User: The target is a DUF6171 family protein from Paenibacillus: MKISEAKIALLVEMASRSRPAVEDAEYERRVSICADCPGLQYGKTCRYCGCLVQVRAKLVESTCPFPYEPRWT

The starting antibody Fv is: VH: QVQLQETGGGLVQPGASMKLSCKASGFTDDIGYTYWVRQRPGQGLEWVAWILPYNGGTDYNDKVKGRATITRDTSSNTAYLQMSSLTSEDTAVYYCARLDNRGDYWGQGTTVTVSS VL: DIVLTQTPLTLPVSPGQRATISCRASQSLLKSGTNFLQWYQQKPGQPPKLLVYWASRLYSGVPARFSGSGSGTDFTLTIHPVEPEDFATYFCQQDFDDPMTFGGGTKLEIK

A model of the two together, with the target as the first chain:
Amino acid sequence: MKISEAKIALLVEMASRSRPAVEDAEYERRVSICADCPGLQYGKTCRYCGCLVQVRAKLVESTCPFPYEPRWT
Amino acid sequence: QVQLQETGGGLVQPGASMKLSCKASGFTDDIGYTYWVRQRPGQGLEWVAWILPYNGGTDYNDKVKGRATITRDTSSNTAYLQMSSLTSEDTAVYYCARLDNRGDYWGQGTTVTVSS
Amino acid sequence: DIVLTQTPLTLPVSPGQRATISCRASQSLLKSGTNFLQWYQQKPGQPPKLLVYWASRLYSGVPARFSGSGSGTDFTLTIHPVEPEDFATYFCQQDFDDPMTFGGGTKLEIK
Repeated sequence: MKISEAKIALLVEMASRSRPAVEDAEYERRVSICADCPGLQYGKTCRYCGCLVQVRAKLVESTCPFPYEPRWT
Repeated sequence: QVQLQETGGGLVQPGASMKLSCKASGFTDDIGYTYWVRQRPGQGLEWVAWILPYNGGTDYNDKVKGRATITRDTSSNTAYLQMSSLTSEDTAVYYCARLDNRGDYWGQGTTVTVSS
Repeated sequence: DIVLTQTPLTLPVSPGQRATISCRASQSLLKSGTNFLQWYQQKPGQPPKLLVYWASRLYSGVPARFSGSGSGTDFTLTIHPVEPEDFATYFCQQDFDDPMTFGGGTKLEIK
């Protein structure tokens, strides 16, 4: 199922309105780690949670679900 | 402290259905995915199904696809494996397991025996 | 499906000696610098216990006498020195691709 960049941006905005969001620099750091991750599927989702990586990376309370050793905290 | 415990095993007749439960305790968040692995008598390990955190996505071994359903109830921290149309090839110890960003966790297993 | 072939099927050793168990994958398990290959120990009546993840990373609480090595398609679990509690069956497992699969097992037996 294809999801547009515009819809992803909207979902990120909606998530950040409802829960504490990280600063832009931390967000970009987390997203860049996910972009290089063997668990990334279709350029957008994480194999280990089925979540949009940009949405998950935006939230202060999130942790990386990568097995054994999270790639970001 | 951290535990997975399977229940629901036992003796069933061919063609019957079963529902196994996996209760998780001692976990502080729900970021791990849950899966079932079975082991036939005297044989190796075979993955059966898994369910993801968050979106609840599932997948199944081809041998059980169409007759197996994995679900979870987050309020009780319990995952379930239902299977129908059981045959003697489904006789095994069924383990539930969890893999998350801290590690690997297995229950003690529950035995399902399918015989006439 | 990715096939994992373990050798030997049975490995007789004496306590104090070195045991070496091989696992060969039908395709490479290496992606982005990580080998998606695990080693498990299983004793009768018990669930598998993780020993090594990502081919060479020792899991928390596992004694240092266990070590894993290899990359791509060829992997090795080494136990040195073998202790009496190590007599068990050992499985390799891959989670590189779905479905996850296990090797057929290697039974470590007292010589």

How does it sit?

Expert: Binder residues carry HC (heavy chain) or LC (light chain), numbered sequentially along each; unlabelled residues are the target's. HC loops meet Tyr48 to Gly50 and Pro65, LC loops reach Pro38, Arg47 and Glu69, and both chains surround Tyr68. All structures and interface effects here are computed, not measured.

User: Classify this step: HC p.Asp100Asn with LC p.Lys31Leu, p.Tyr53Ser and p.Asp98Lys. The originals contact Tyr68, Pro38, Tyr68/Glu69 and Arg47, respectively.

Expert: Detrimental to predicted affinity, so the start remains the baseline. Hydrogen bonds to Pro38 and Glu69 vanish, as does the Arg47 salt bridge; any could contribute.

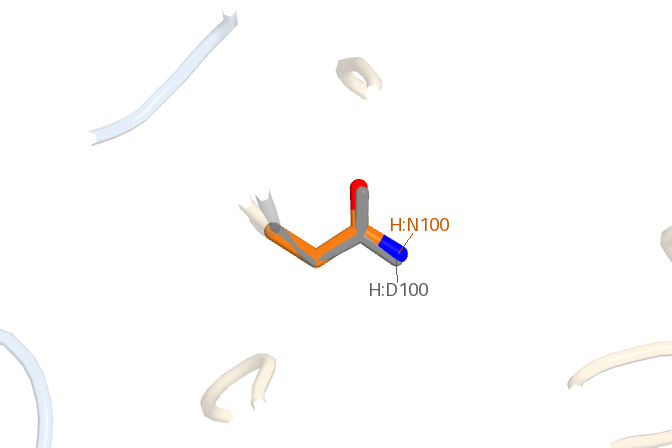
HC p.Asp100Asn, old side chain gray and new orange, with no target residue (otherwise blue) close enough to draw. The close-ups each come from a single predicted structure, whose polar contacts are dashed; some don't hold up in repeat predictions, and the text doesn't count them.

User: LC Ser32 rests against Pro38. Is p.Ser32Lys a downgrade?

Expert: No, a predicted upgrade, and the new baseline. Lysine keeps Pro38 and reaches Asp36, forming a salt bridge that probably explains the gain.

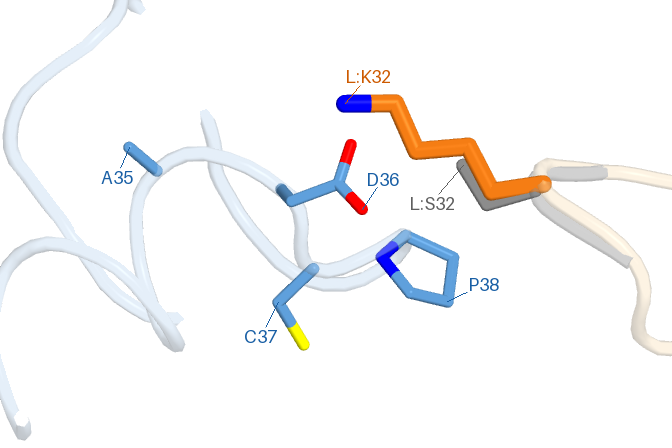
LC p.Ser32Lys beside Ala35, Asp36, Cys37 and Pro38.

User: HC Arg102 grazes Tyr68. Is p.Arg102Lys an upgrade?

Expert: No, a sideways move in the predictions, and not kept. Lysine offers the same charge and marginal contact.

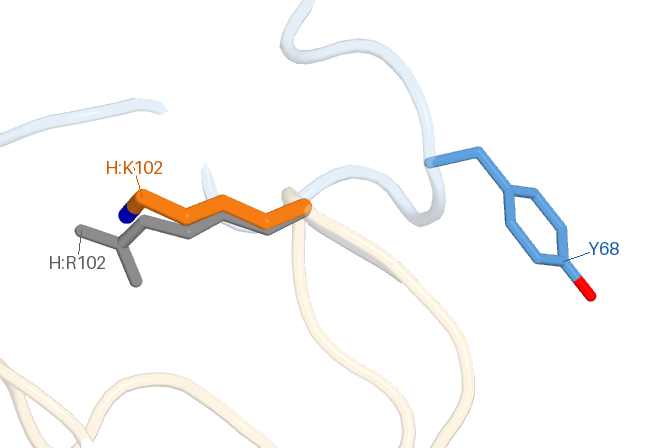
HC p.Arg102Lys near Tyr68.

User: HC Asp100 bonds to Tyr68, LC Tyr53 to Glu69, and LC Asp95 and Phe96 to Arg47. Does HC p.Asp100Ser with LC p.Tyr53Gln, p.Asp95Phe and p.Phe96Leu hold the target more firmly?

Expert: No, far less firmly as modelled; the baseline stays. The bonds to Tyr68 and Arg47 survive, being made by backbone. LC Gln53 loses Glu69 and most Tyr68 contact, a plausible cause despite new contacts elsewhere.

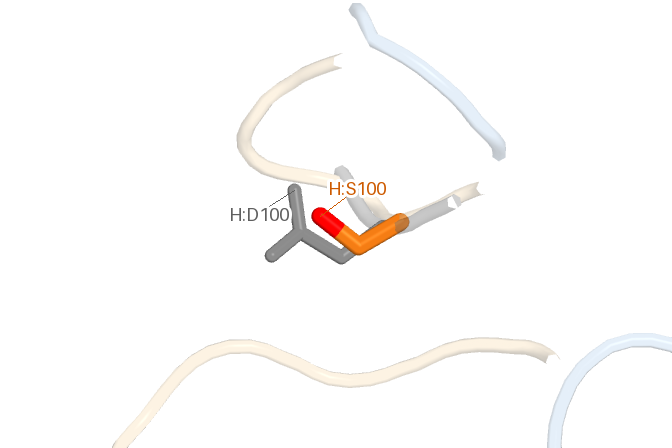
HC p.Asp100Ser, with no target residue within drawing range.

User: LC Asp97 brushes Arg47. Is p.Asp97Thr enhancing, neutral or detrimental?

Expert: Neutral for predicted affinity, and not adopted. Threonine's contact is equally faint, suggesting the charge contributes little.

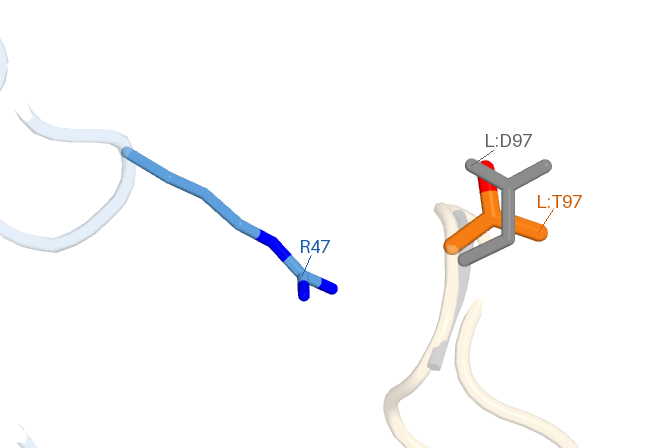
LC p.Asp97Thr near Arg47.

User: Is combining HC p.Tyr54Gly and p.Asp104Val with LC p.Thr34Val and p.Asp97Thr a downgrade? HC Tyr54 contacts Cys49, Cys51 and Arg56, HC Asp104 grazes Tyr68, LC Thr34 lacks a steady partner, and LC Asp97 brushes Arg47.

Expert: No, a computed upgrade, and all four carry forward. HC Val104 packs against Tyr68 and LC Val34 against Pro38. Nonpolar contact with these rings may outweigh losing the tyrosine's interactions, though neither valine is tested alone.

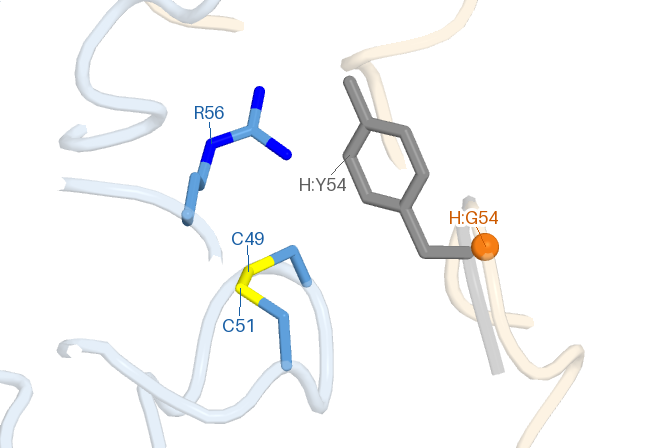
HC p.Tyr54Gly with Cys49, Cys51 and Arg56.

User: LC Gln38 lies against Tyr68. Is p.Gln38Ile an upgrade?

Expert: No, a predicted downgrade, so glutamine stays. Isoleucine hardly reaches Tyr68, and surrounding contacts rearrange. Its shorter, branched shape probably fits less well.

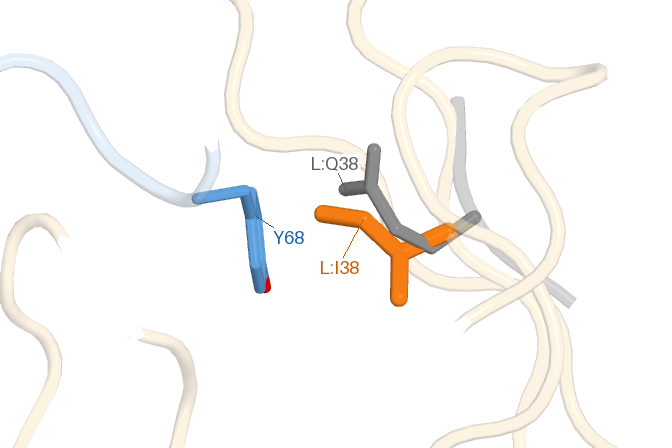
LC p.Gln38Ile beside Tyr68.

User: HC Thr34 makes no lasting contact. Does p.Thr34Ile leave the target bound more firmly?

Expert: No, just as firmly in the model; the baseline stands. Isoleucine finds no partner either.

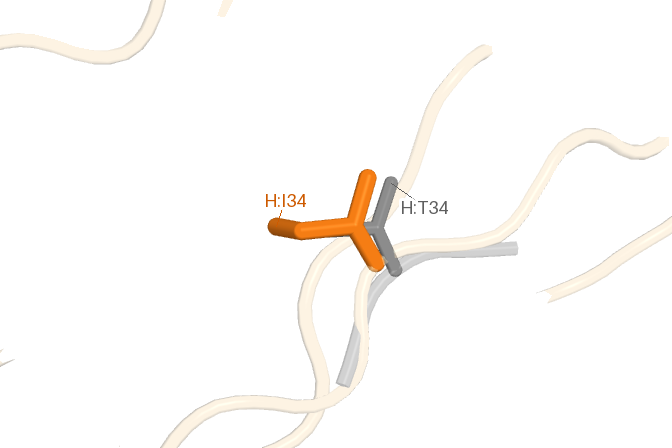
HC p.Thr34Ile, with no target residue near enough to show.

User: LC Phe36 sits against Pro38 and Phe66. How would you classify p.Phe36Tyr?

Expert: Detrimental to predicted binding, and dropped. Tyrosine loses Phe66, and LC Val34 loses Pro38. The added hydroxyl may suit this nonpolar patch poorly.

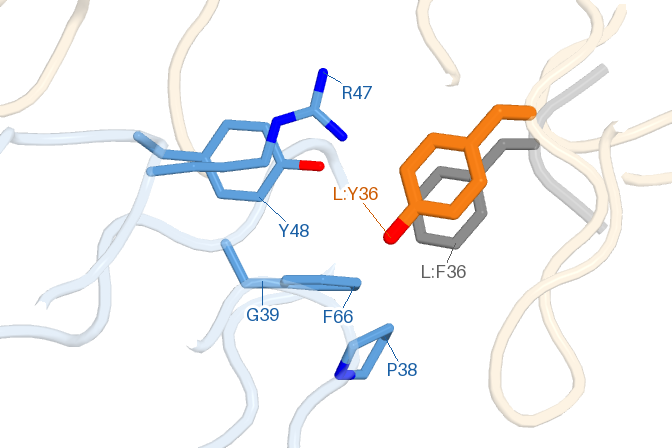
LC p.Phe36Tyr among Pro38, Gly39, Arg47, Tyr48 and Phe66.

User: Take HC p.Leu52Phe and p.Arg102His with LC p.Tyr53Gly and p.Thr97Leu. HC Leu52 contacts Tyr48 and Cys49, LC Tyr53 holds Tyr68 and Glu69, and the others only skim the target. A downgrade?

Expert: Yes, a large predicted one; nothing is kept. HC Phe52 trades Tyr48 for Arg47 and Gly50, LC Gly53 gives up nearly all contact, and salt bridges to Asp36 and Arg47 disappear. These losses may add up.

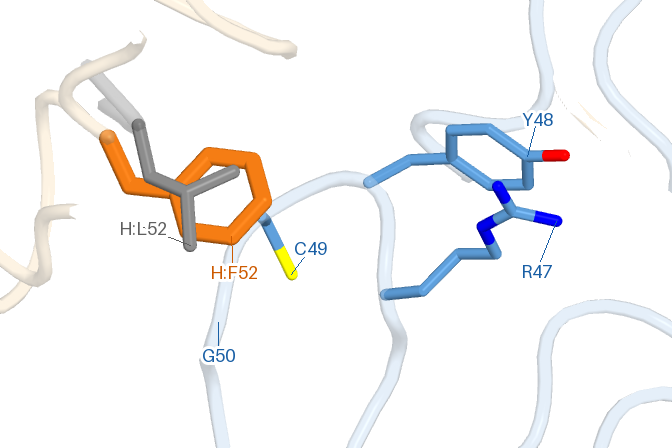
HC p.Leu52Phe with Arg47, Tyr48, Cys49 and Gly50.

User: HC Pro53 touches Cys49, while LC Pro99 has no steady contact. Is HC p.Pro53Arg with LC p.Pro99Arg an upgrade?

Expert: Yes, a predicted upgrade that becomes the baseline. Neither arginine engages the target steadily, but HC Ile31 gains Pro65, and HC Gly32 and Tyr33 bond to the target backbone at Tyr48 and Arg47. A Tyr68 backbone bond and the Arg47 salt bridge are lost. Removing rigid prolines may let the loops resettle.

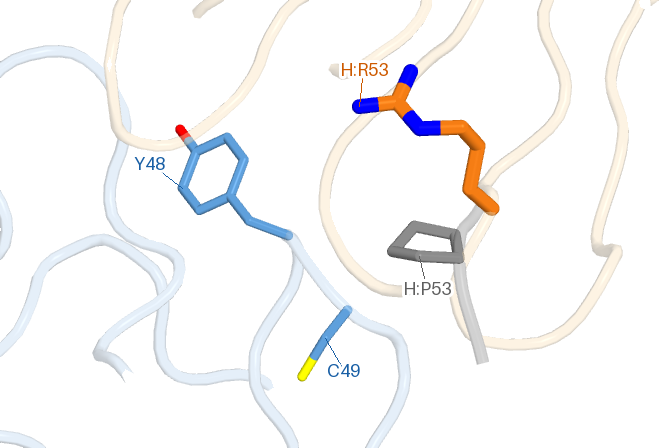
HC p.Pro53Arg near Tyr48 and Cys49.

User: Do HC p.Ile31Glu, p.Asn101Met and p.Val104Leu with LC p.Asp95Tyr give a firmer hold? HC Ile31 touches Pro65, HC Asn101 bonds to Thr63 and Cys64, HC Val104 now only grazes Tyr68, and LC Asp95 bonds to Arg47.

Expert: No, the modelled hold is far weaker; the baseline stays. HC Glu31 gains an Arg56 salt bridge and LC Tyr95 adds packing, but HC Met101 loses both asparagine bonds and HC Gly32 releases Tyr48. Those hydrogen bonds may matter more than the additions.

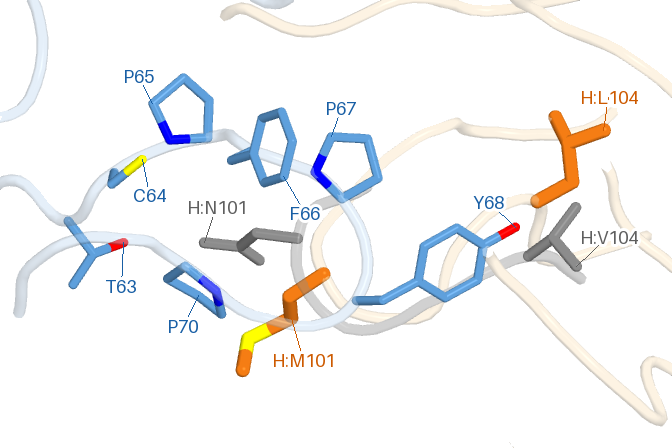
HC p.Asn101Met and p.Val104Leu with Thr63 through Tyr68 and Pro70.

User: Classify HC p.Gly32Asn and p.Arg102Phe with LC p.Lys32Arg and p.Tyr53Val. The originals contact Tyr48, Tyr68 (faintly), Asp36/Pro38 and Tyr68/Glu69, respectively.

Expert: Detrimental, by prediction, and discarded. LC Arg32 forms an Asp36 salt bridge, but HC Asn32 loses the Tyr48 backbone bond and LC Val53 loses Glu69, which probably costs more.

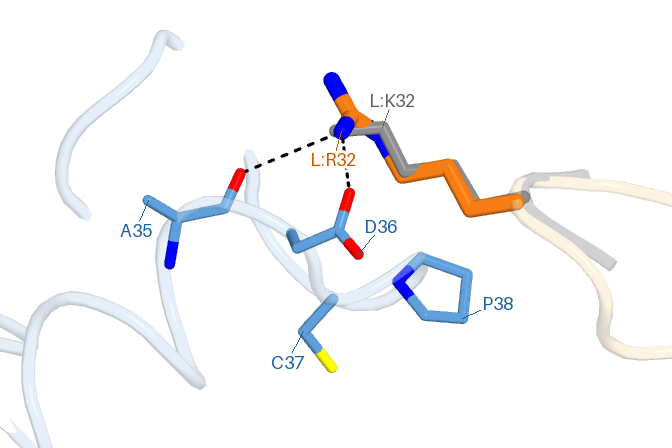
LC p.Lys32Arg beside Ala35, Asp36, Cys37 and Pro38.

User: HC Gly103 and Val104 skim Tyr68, LC Lys31 bonds to Pro38, and LC Arg57 pairs with Glu69. Are HC p.Gly103Asp and p.Val104Gly with LC p.Lys31Val and p.Arg57Lys a downgrade?

Expert: Yes, a steep computed downgrade, also discarded. The Glu69 salt bridge survives, but LC Val31 cannot reproduce lysine's hydrogen bond, and the HC loop loses contacts with Thr63 and Pro67. The swaps may disturb that loop's shape.

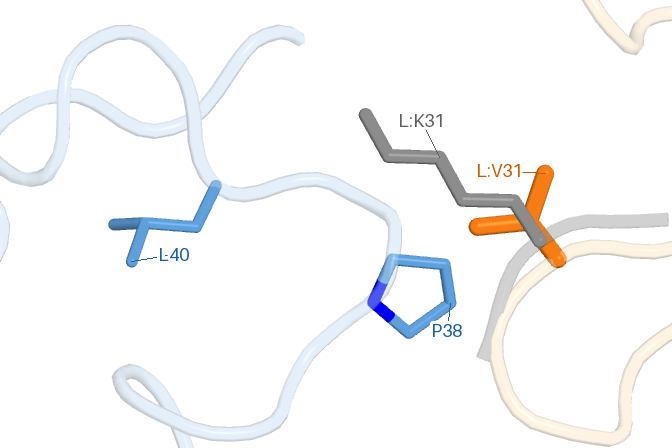
LC p.Lys31Val with Pro38 and Leu40.

User: Are HC p.Ile31Thr, p.Arg53Thr and p.Gly54Leu with LC p.Phe96Tyr an upgrade? In order, the originals touch Pro65, nothing steadily, Cys49 faintly, and Arg47.

Expert: No, a predicted sideways move, left aside. HC Thr31 adds Cys49 and HC Leu54 reaches Cys51. The contacts don't explain why this extra packing brings no gain.

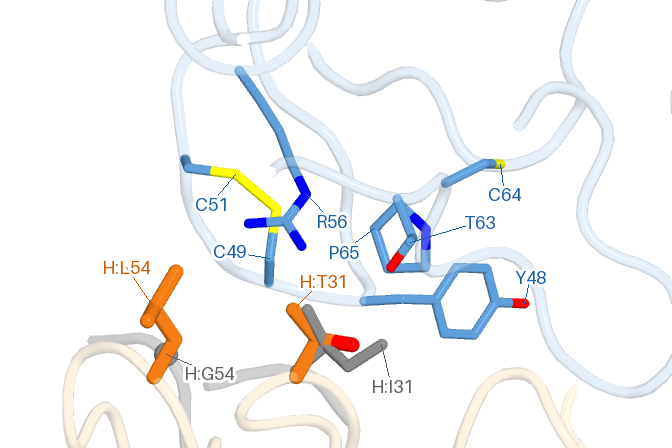
HC p.Ile31Thr and p.Gly54Leu with target residues including Cys49, Cys51 and Pro65.

User: HC Thr34 lacks a partner and HC Arg102 grazes Tyr68. Do p.Thr34Ile and p.Arg102Lys together bind more firmly?

Expert: No, just as firmly as modelled, so the baseline holds. Both remain peripheral, as they do singly, although HC Asp100 regains its Tyr68 backbone bond.

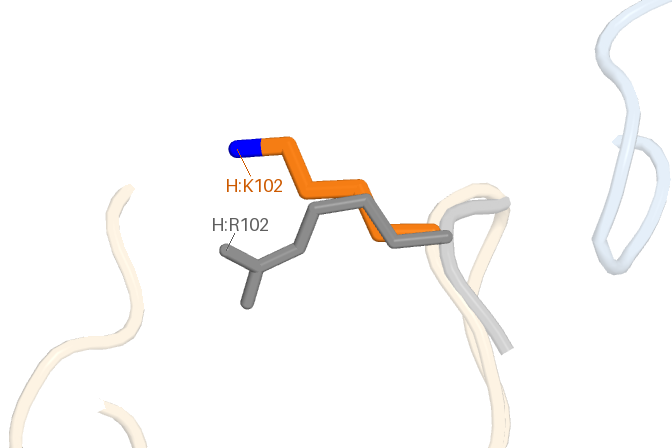
HC p.Arg102Lys, with no target residue close enough to appear.

User: Which design is best overall?

Expert: The one carrying HC p.Pro53Arg, p.Tyr54Gly and p.Asp104Val with LC p.Ser32Lys, p.Thr34Val, p.Asp97Thr and p.Pro99Arg. It is predicted to bind far better than the start, with a confidently modelled interface: VH: QVQLQETGGGLVQPGASMKLSCKASGFTDDIGYTYWVRQRPGQGLEWVAWILRGNGGTDYNDKVKGRATITRDTSSNTAYLQMSSLTSEDTAVYYCARLDNRGVYWGQGTTVTVSS VL: DIVLTQTPLTLPVSPGQRATISCRASQSLLKKGVNFLQWYQQKPGQPPKLLVYWASRLYSGVPARFSGSGSGTDFTLTIHPVEPEDFATYFCQQDFTDRMTFGGGTKLEIK

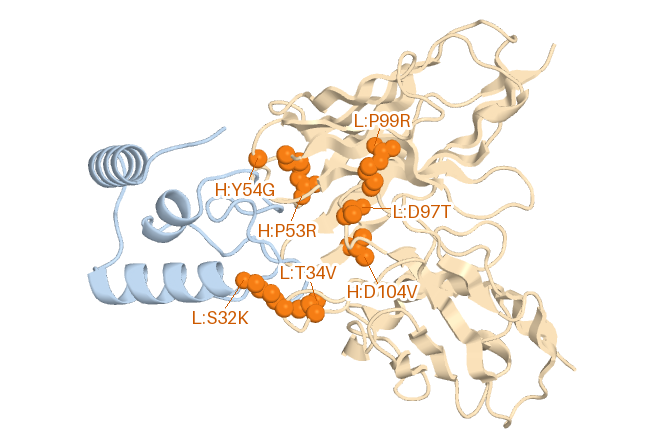
The final complex, target pale blue and binder pale orange, with side chains changed from the start as orange spheres.

User: What does this target want from a binder?

Expert: Around Asp36 and Pro38, the predictions favor lysine at LC 32, the only gain traced to one swap, although its salt bridge is absent from the final model. Single swaps also favor phenylalanine over tyrosine at LC 36 and glutamine over isoleucine at LC 38.

Combined steps suggest, less certainly, keeping the hydrogen-bond donor LC Lys31 and nonpolar LC Val34 at Pro38, aromatic LC Tyr53 at Tyr68 and Glu69, polar HC Asn101 at Thr63 and Cys64, and compact HC Gly32 at Tyr48. HC Leu99 and LC Trp54 also enclose Tyr68, but go untested.

The predictions favor preserving these hydrogen bonds over simply adding contacts. Expect little from conservative swaps at the fringe, and avoid replacing LC Tyr53: every step that does so fares worse.